Point mutations in a minibinder against a retroviral aspartyl protease

The target was a retroviral aspartyl protease from Eubacteriales, possibly one domain of the full protein.

Target sequence: MNIYYYDKLICTSIRITSNGNTKIINNVVIDTGAVESILSSIAVKDIGIKITASDKTAVTRGAGGGKMRFFYKTIDELEIGDTILKNVKMDFGNIDPSGEINGLIGLDLLKLLHAVIDIDIPFIYLKRD

Starting binder sequence: SEEEYERAVLNDIVDMQDDLIELVKENAGLSDEELFQAFKKRVFELVKEAKEKGRDLTEGVPLTDENIREMMEKILERVKEEQQ

Modelled complex:
Amino acid sequence: MNIYYYDKLICTSIRITSNGNTKIINNVVIDTGAVESILSSIAVKDIGIKITASDKTAVTRGAGGGKMRFFYKTIDELEIGDTILKNVKMDFGNIDPSGEINGLIGLDLLKLLHAVIDIDIPFIYLKRD
Amino acid sequence: SEEEYERAVLNDIVDMQDDLIELVKENAGLSDEELFQAFKKRVFELVKEAKEKGRDLTEGVPLTDENIREMMEKILERVKEEQQ
């Protein structure tokens, strides 16, 4: 699985498909401290992923004490490494006011991927089963 | 900026959904049609208030009765989940 450092963070790129459009999202952080994965709403707006009044929303507190609001959408496809997931429910929100990161891959996706994270090299490989 | 606009719209939609959740809870005794009319009225009020501040909470989705009933059904589902 392609990974790289962005500053001190381990990042990857993902490919998402929604509304008949496909986009590669770069600077998505691998975050074992996140229960759920989330993507930047700004990073996906141009492929038609945007909040509507009928979308389910939620609020959580960020590390800085500010409220983080997000919404849920089901996307057609999510490709991470060699794995393609279909009809994936994803969180979207304003995750980085600086605009430097575009998402977090949390435990929900890392478990689905059977990911093994080696922080020494670093690299991520996906266990075969 | 575009980021500020998108954040404000998300915040407004969250606030609107919280308002509509409370409306549904407070009017649990109404018939389906009475609840729908109250819900619809509140949706139009909140969308109008946001529009006066330069924000479009519809995102190009027309406020037809069908679309508002779908919104109401989703809000009712969230209320049911909260009561479990």

All structures and outcomes here were predicted by computation, and none was checked at the bench.

The first design carried p.Leu57Ala, and the predicted call was that binding went down against the reference, meaning the best design so far (here the starting binder). Leu57 sat in a binder loop and only grazed target Ala53, yet the alanine version could not be placed reliably on the target. So faint a contact did not explain the loss, and the mutation was dropped.

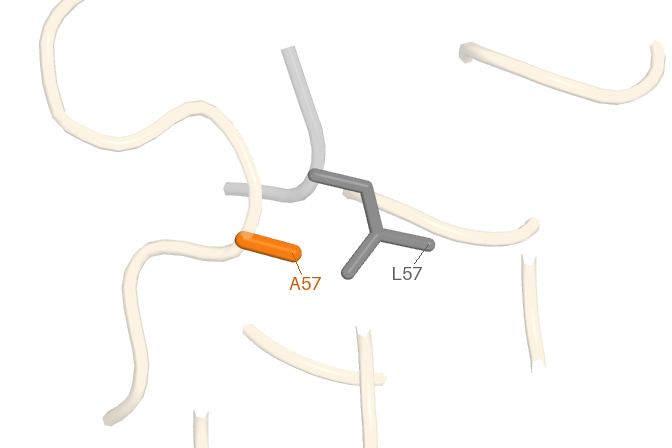
The p.Leu57Ala site, with no target residue near enough to draw; close-ups show the old side chain in gray, the new one in orange and target residues in blue. The close-ups each come from a single predicted structure, whose polar contacts are dashed; a bond that most other predictions lack is treated as absent in the text.

With p.Glu6Ile, predicted binding fell sharply. Glu6, in the binder's first helix, had rested against target Ile42 and Lys45 and formed a salt bridge with that lysine. The variant had no trustworthy bound structure. Isoleucine cannot pair with a positive charge, which probably mattered here, and the reference kept its glutamate.

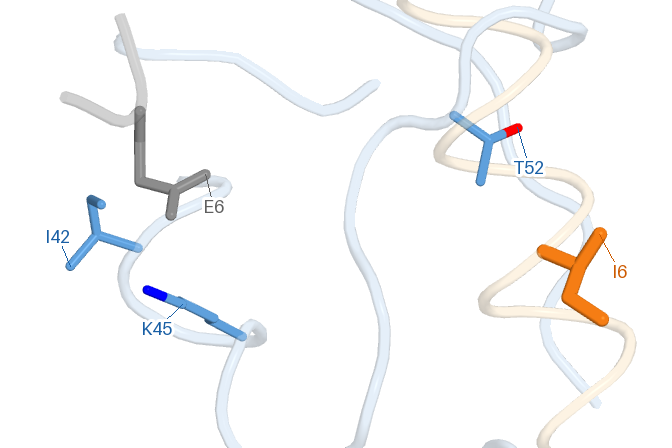
The p.Glu6Ile variant laid onto the earlier design's pose, with target Ile42, Lys45 and Thr52.

The p.Leu10Pro form was predicted to grip the target far less tightly. Leu10, also in the first helix, had nestled against target Ile51, Arg69 and Phe70, and no dependable arrangement emerged without it. Proline offers less hydrophobic reach and lacks the backbone NH a helix needs, so both packing and helix shape may have suffered. Leucine stayed.

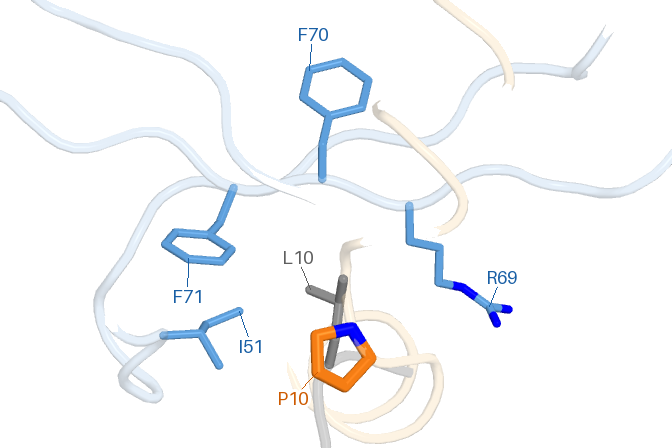
The p.Leu10Pro variant laid onto the earlier design's pose, with target Ile51, Arg69, Phe70 and Phe71.

Compared with the reference, p.Glu59Tyr produced looser predicted binding. Binder Glu59 lay in a loop, just brushing target Lys50 and Ile51, and the tyrosine variant's position on the target was uncertain. An acid near Lys50 may have been useful even without a steady salt bridge, though the evidence was thin. The mutation was not kept.

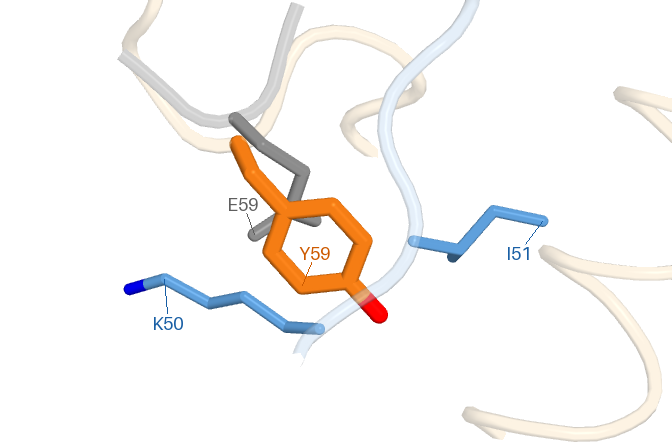
The p.Glu59Tyr site beside target Lys50 and Ile51.

Once p.Ile13Asn was introduced, binding was expected to decrease. From the first helix, binder Ile13 had covered target Ile51, Thr52 and Ala53, whereas the variant gave no convincing complex. Asparagine's polar amide is costly to bury without hydrogen-bond partners, so it likely suited this largely nonpolar patch poorly. The reference was unchanged.

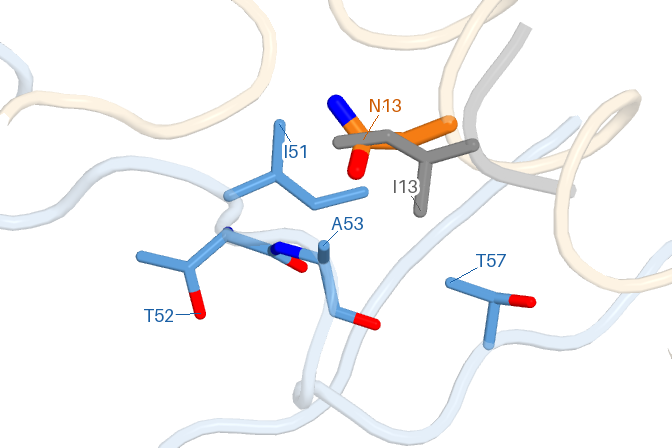
The p.Ile13Asn site with target Ile51, Thr52, Ala53 and Thr57.

For p.Leu10His, the computed call was weaker binding. Leucine's contacts with target Ile51, Arg69 and Phe70 gave way to a binding mode too uncertain to read. Histidine fits a helix better than proline does, but its ring is flat and polar. This suggested that the site needed leucine's greasy shape as well as an intact helix, and histidine was discarded.

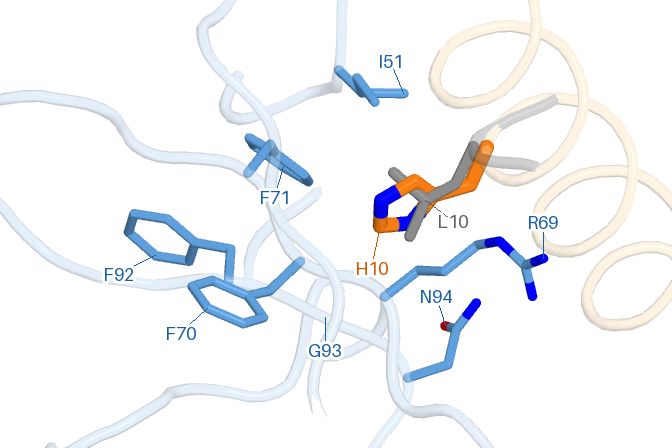
The p.Leu10His site among target residues including Ile51, Arg69, Phe70 and Phe71.

What happened with p.Gln17Ile was that modelled binding went down. Gln17, further along the binder's first helix, had hydrogen-bonded to the backbone of target Ala53 and Asp55, and both bonded to and leaned against Thr57. The variant could not be docked with confidence. An isoleucine side chain cannot make those bonds, the likely reason for the drop, so glutamine remained.

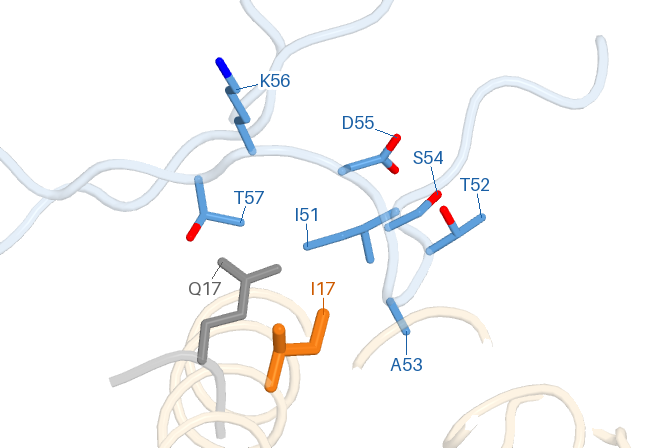
The p.Gln17Ile site with the target stretch from Ile51 to Thr57.

The p.Arg78Tyr form was expected to hold the target less tightly. Arg78, in the binder's third helix, had only skimmed target Lys56 and Thr57, yet tyrosine left the complex poorly defined. Those light contacts gave no clear reason why swapping a flexible, charged side chain for an aromatic ring should hurt. It was set aside.

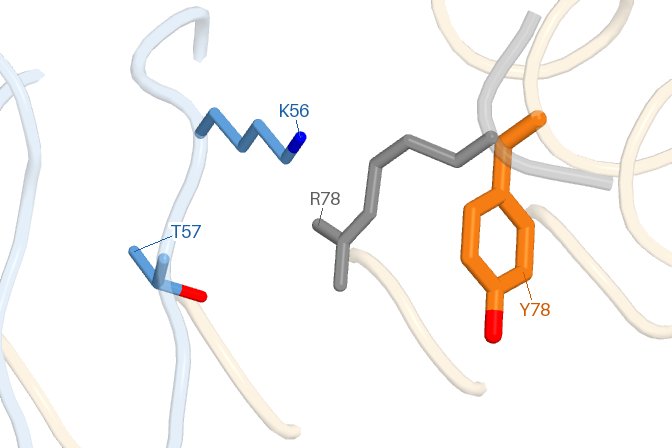
The p.Arg78Tyr site near target Lys56 and Thr57.

Set against the reference, p.Lys74Asn produced tighter predicted binding. In the binder's third helix, Lys74 had lain against target Ser54. The shorter asparagine hardly reached that serine, while binder Val61 gained contact with target Thr52. Removing a long, positive side chain near target Lys56 may have let the neighbouring loop settle closer. This design became the reference.

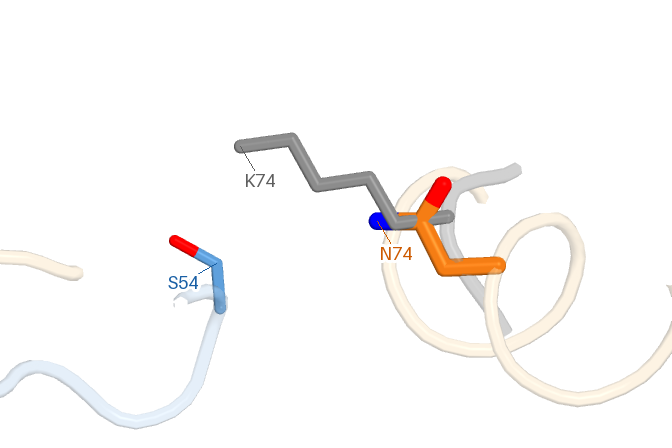
The p.Lys74Asn site next to target Ser54.

With p.Leu10Gln added to that design, binding was expected to decrease steeply. Binder Leu10 had been touching target Ile51 and Arg69, and the glutamine variant found no reliable placement. Glutamine is comfortable in helices, so lost hydrophobic packing was the simplest reading, and it also fitted the proline and histidine results. Leucine was retained.

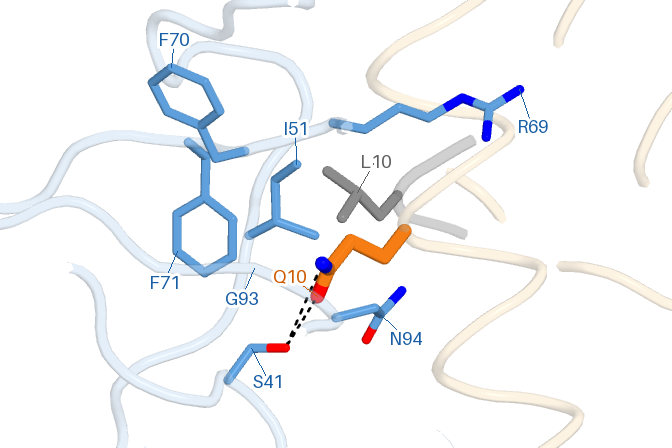
The p.Leu10Gln site among target residues including Ile51, Arg69, Phe71 and Asn94.

The prediction for p.Glu3Asp was that binding went up by a large margin. Near the start of the binder's first helix, Glu3 had only rested on target Ile42. Aspartate kept that contact and added a salt bridge to Lys45. Binder Glu6 gained a salt bridge to target Lys50, and binder Arg7 met Ile42 and made a backbone hydrogen bond to Asn94. Meanwhile binder Glu2 lost its hold on Lys45, and Met16 its packing against Ala53. Shortening the acid by one carbon apparently let this end of the helix seat better. It was carried forward.

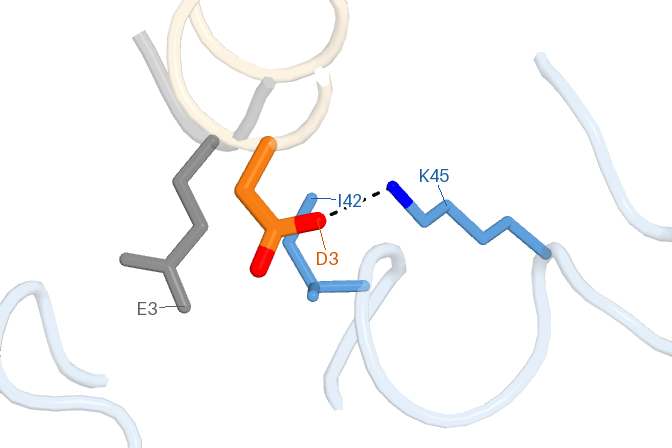
The p.Glu3Asp site with target Ile42 and Lys45.

With p.Lys53Gln, predicted binding stayed about where it was. Neither lysine nor glutamine at this position in the binder's second helix made lasting contact with the target. A contact between binder Val61 and target Thr52 reappeared without evident benefit, and the reference did not change.

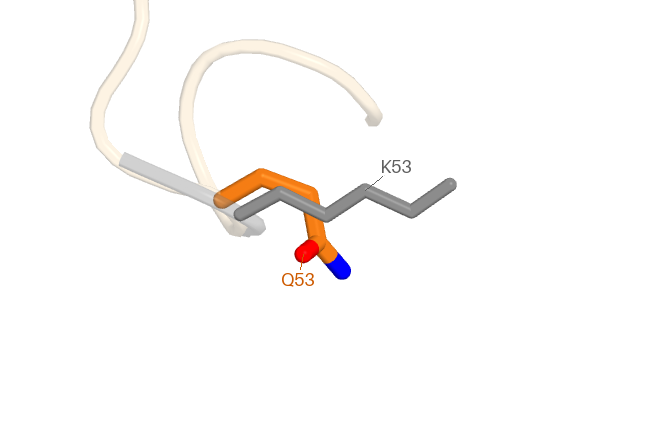
The p.Lys53Gln site, with no target residue close enough to draw.

The p.Val14Ser form was modelled as gripping the target much less tightly. Val14, in the binder's first helix, had fitted against target Thr57 and Arg69. Serine still touched Arg69 and even hydrogen-bonded to it, but lost Thr57. Elsewhere, binder Glu2, Asn11 and Glu59 gained polar links to target Lys45, Arg69 and Lys50 respectively, while the Glu6 bridge to Lys50 and the Arg7 contacts with Ile42 and Asn94 disappeared. New polar bonds seemingly could not replace valine's nonpolar fit, so valine stayed.

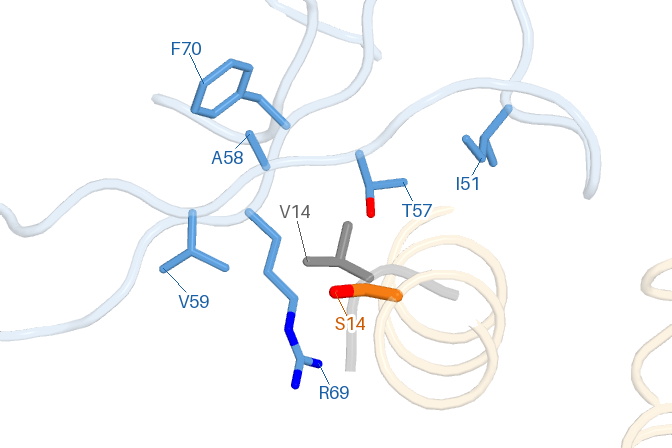
The p.Val14Ser site among target residues including Thr57, Val59 and Arg69.

Relative to the reference, p.Ile21Thr gave tighter computed binding. Neither residue at this first-helix position had steady contact with the target, so the effect was presumably indirect. Binder Val61 gained contact with target Thr52, Met71 with Ala53, and Asn74 hydrogen-bonded to the backbone of Ser54, while binder Arg78 let go of Lys56 and Thr57. The smaller threonine may have altered how the binder's helices sat together. This became the new reference.

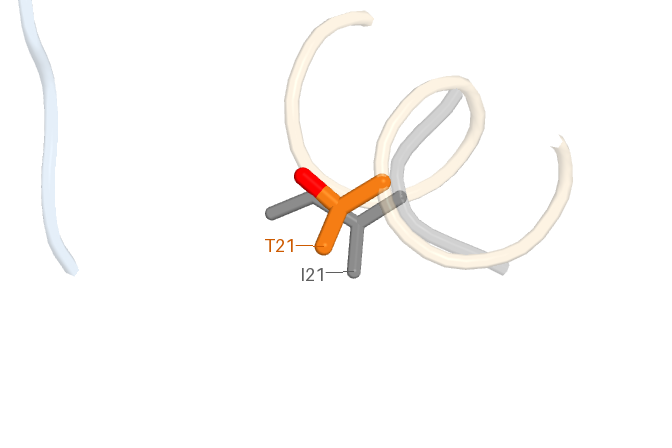
The p.Ile21Thr site, with no target residue within drawing range.

Once p.Arg7Ile was in place, binding was expected to stay roughly level. From the first helix, binder Arg7 had touched target Ile42, Asn94 and Pro97, with hydrogen bonds to Asn94 and the backbone of Asp96. Isoleucine kept only the packing against Ile42 and Asn94, and binder Leu10 and Asn11 lost their links to Asn94. Those extra contacts therefore seemed dispensable, or were offset by isoleucine's nonpolar surface. Arginine was kept.

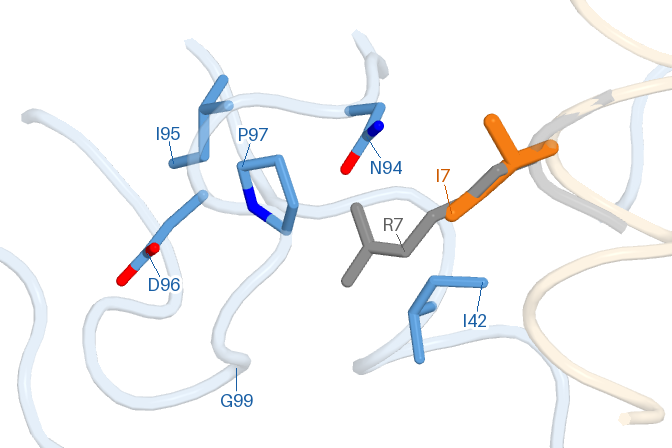
The p.Arg7Ile site with target residues including Ile42, Asn94, Asp96 and Pro97.

When p.Lys53Gln was tried on the reference that now had Thr21, the predicted call was essentially flat. Binder position 53 again had no persistent target contact with either residue, suggesting that its charge mattered little to the interface. Lysine stayed.

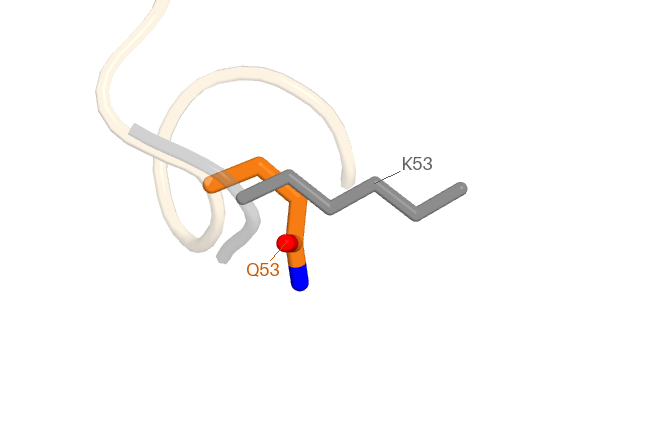
The p.Lys53Gln site in the updated reference, again with no target residue near enough to draw.

With p.Asp3Arg, modelled binding went down. Arginine still touched target Ile42 but could not keep aspartate's salt bridge to Lys45. Binder Glu6 switched from Lys50 back to Lys45 and Ile42, and binder Arg7 lost its Ile42 contact and backbone bond to Asn94. Much of the shift seen with aspartate was thus undone, consistent with a preference for a short acid beside Lys45. Aspartate remained.

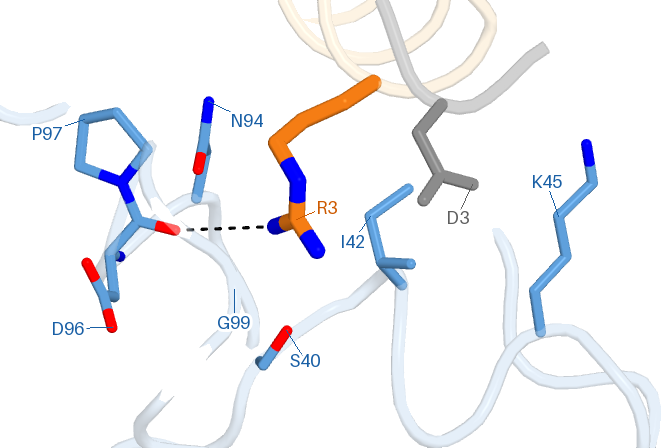
The p.Asp3Arg site with target residues including Ile42, Lys45 and Asn94.

The p.Met16Ile form was predicted to hold the target less tightly. Met16, in the binder's first helix, had glanced against target Ala53, and isoleucine made no steady contact. Binder Met71 picked up target Ser54 while Val61 lost it. These small shifts did not clearly account for the decline, although a beta-branched residue may have fitted the helix less well. It was dropped.

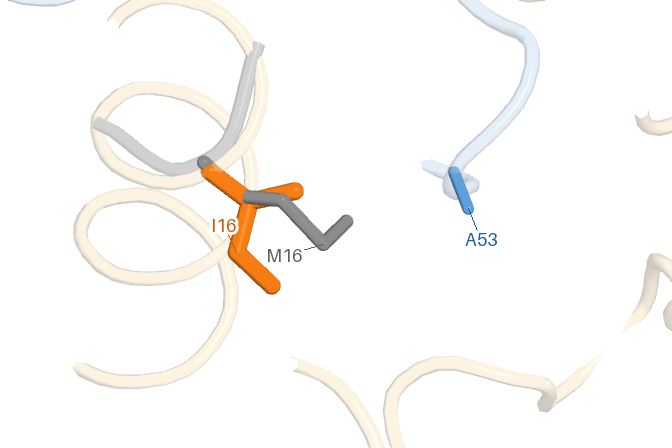
The p.Met16Ile site near target Ala53.

Compared with the reference, p.Leu57Phe produced looser predicted binding. Like leucine, phenylalanine in this binder loop scarcely reached target Ala53, and binder Met71 gained contact with Ser54. Since both a smaller and a larger residue had lost ground here, leucine may have supported the binder's own shape. It was left in place.

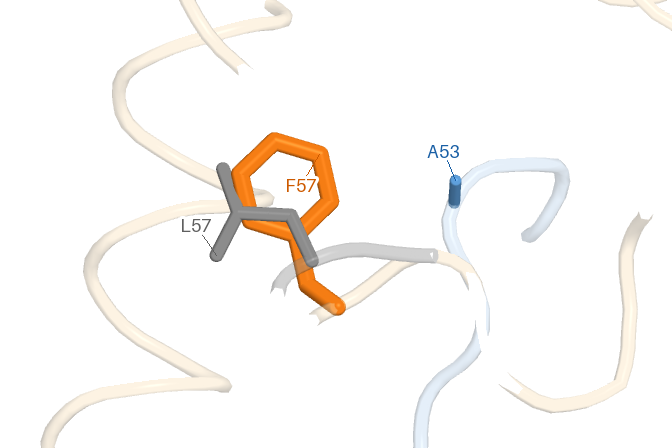
The p.Leu57Phe site near target Ala53.

The best design overall combined p.Glu3Asp, p.Ile21Thr and p.Lys74Asn. It was predicted to bind far better than the starting binder, with a confidently modelled interface.

Final binder sequence: SEDEYERAVLNDIVDMQDDLTELVKENAGLSDEELFQAFKKRVFELVKEAKEKGRDLTEGVPLTDENIREMMENILERVKEEQQ

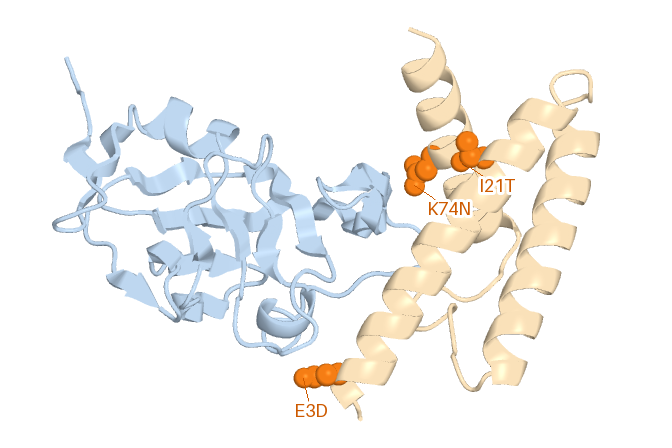
The final complex, with the target in pale blue, the binder in pale orange and the side chains that differ from the start as orange spheres.

For this target, the predictions favored an interface carried by the binder's first helix. Its core was nonpolar, with Leu10 against target Ile51, Arg69, Phe71, Gly93 and Asn94, Ile13 over Ile51 through Ala53, and Val14 against Thr57 and Arg69. At one end they favored acids, with Asp3 facing Lys45 and Glu6 facing Lys50. At the other they favored Gln17, hydrogen-bonding to Thr57 and the nearby target backbone. The salt bridges from binder Glu2, Asp15 and Glu77 to target Lys45, Arg69 and Lys56 were present but never probed by mutation.

Around that core, the models preferred Asn74 beside target Ser54 and Thr21 away from direct contact, and tolerated isoleucine at binder position 7 and glutamine at 53. They argued against polar residues at 10, 13 or 14, proline at 10, a positive charge at 3, and a purely hydrophobic side chain at 6 or 17. They also favored leaving binder Met16, Leu57, Glu59 and Arg78 alone, since every replacement tried there weakened predicted binding despite their light contact with the target.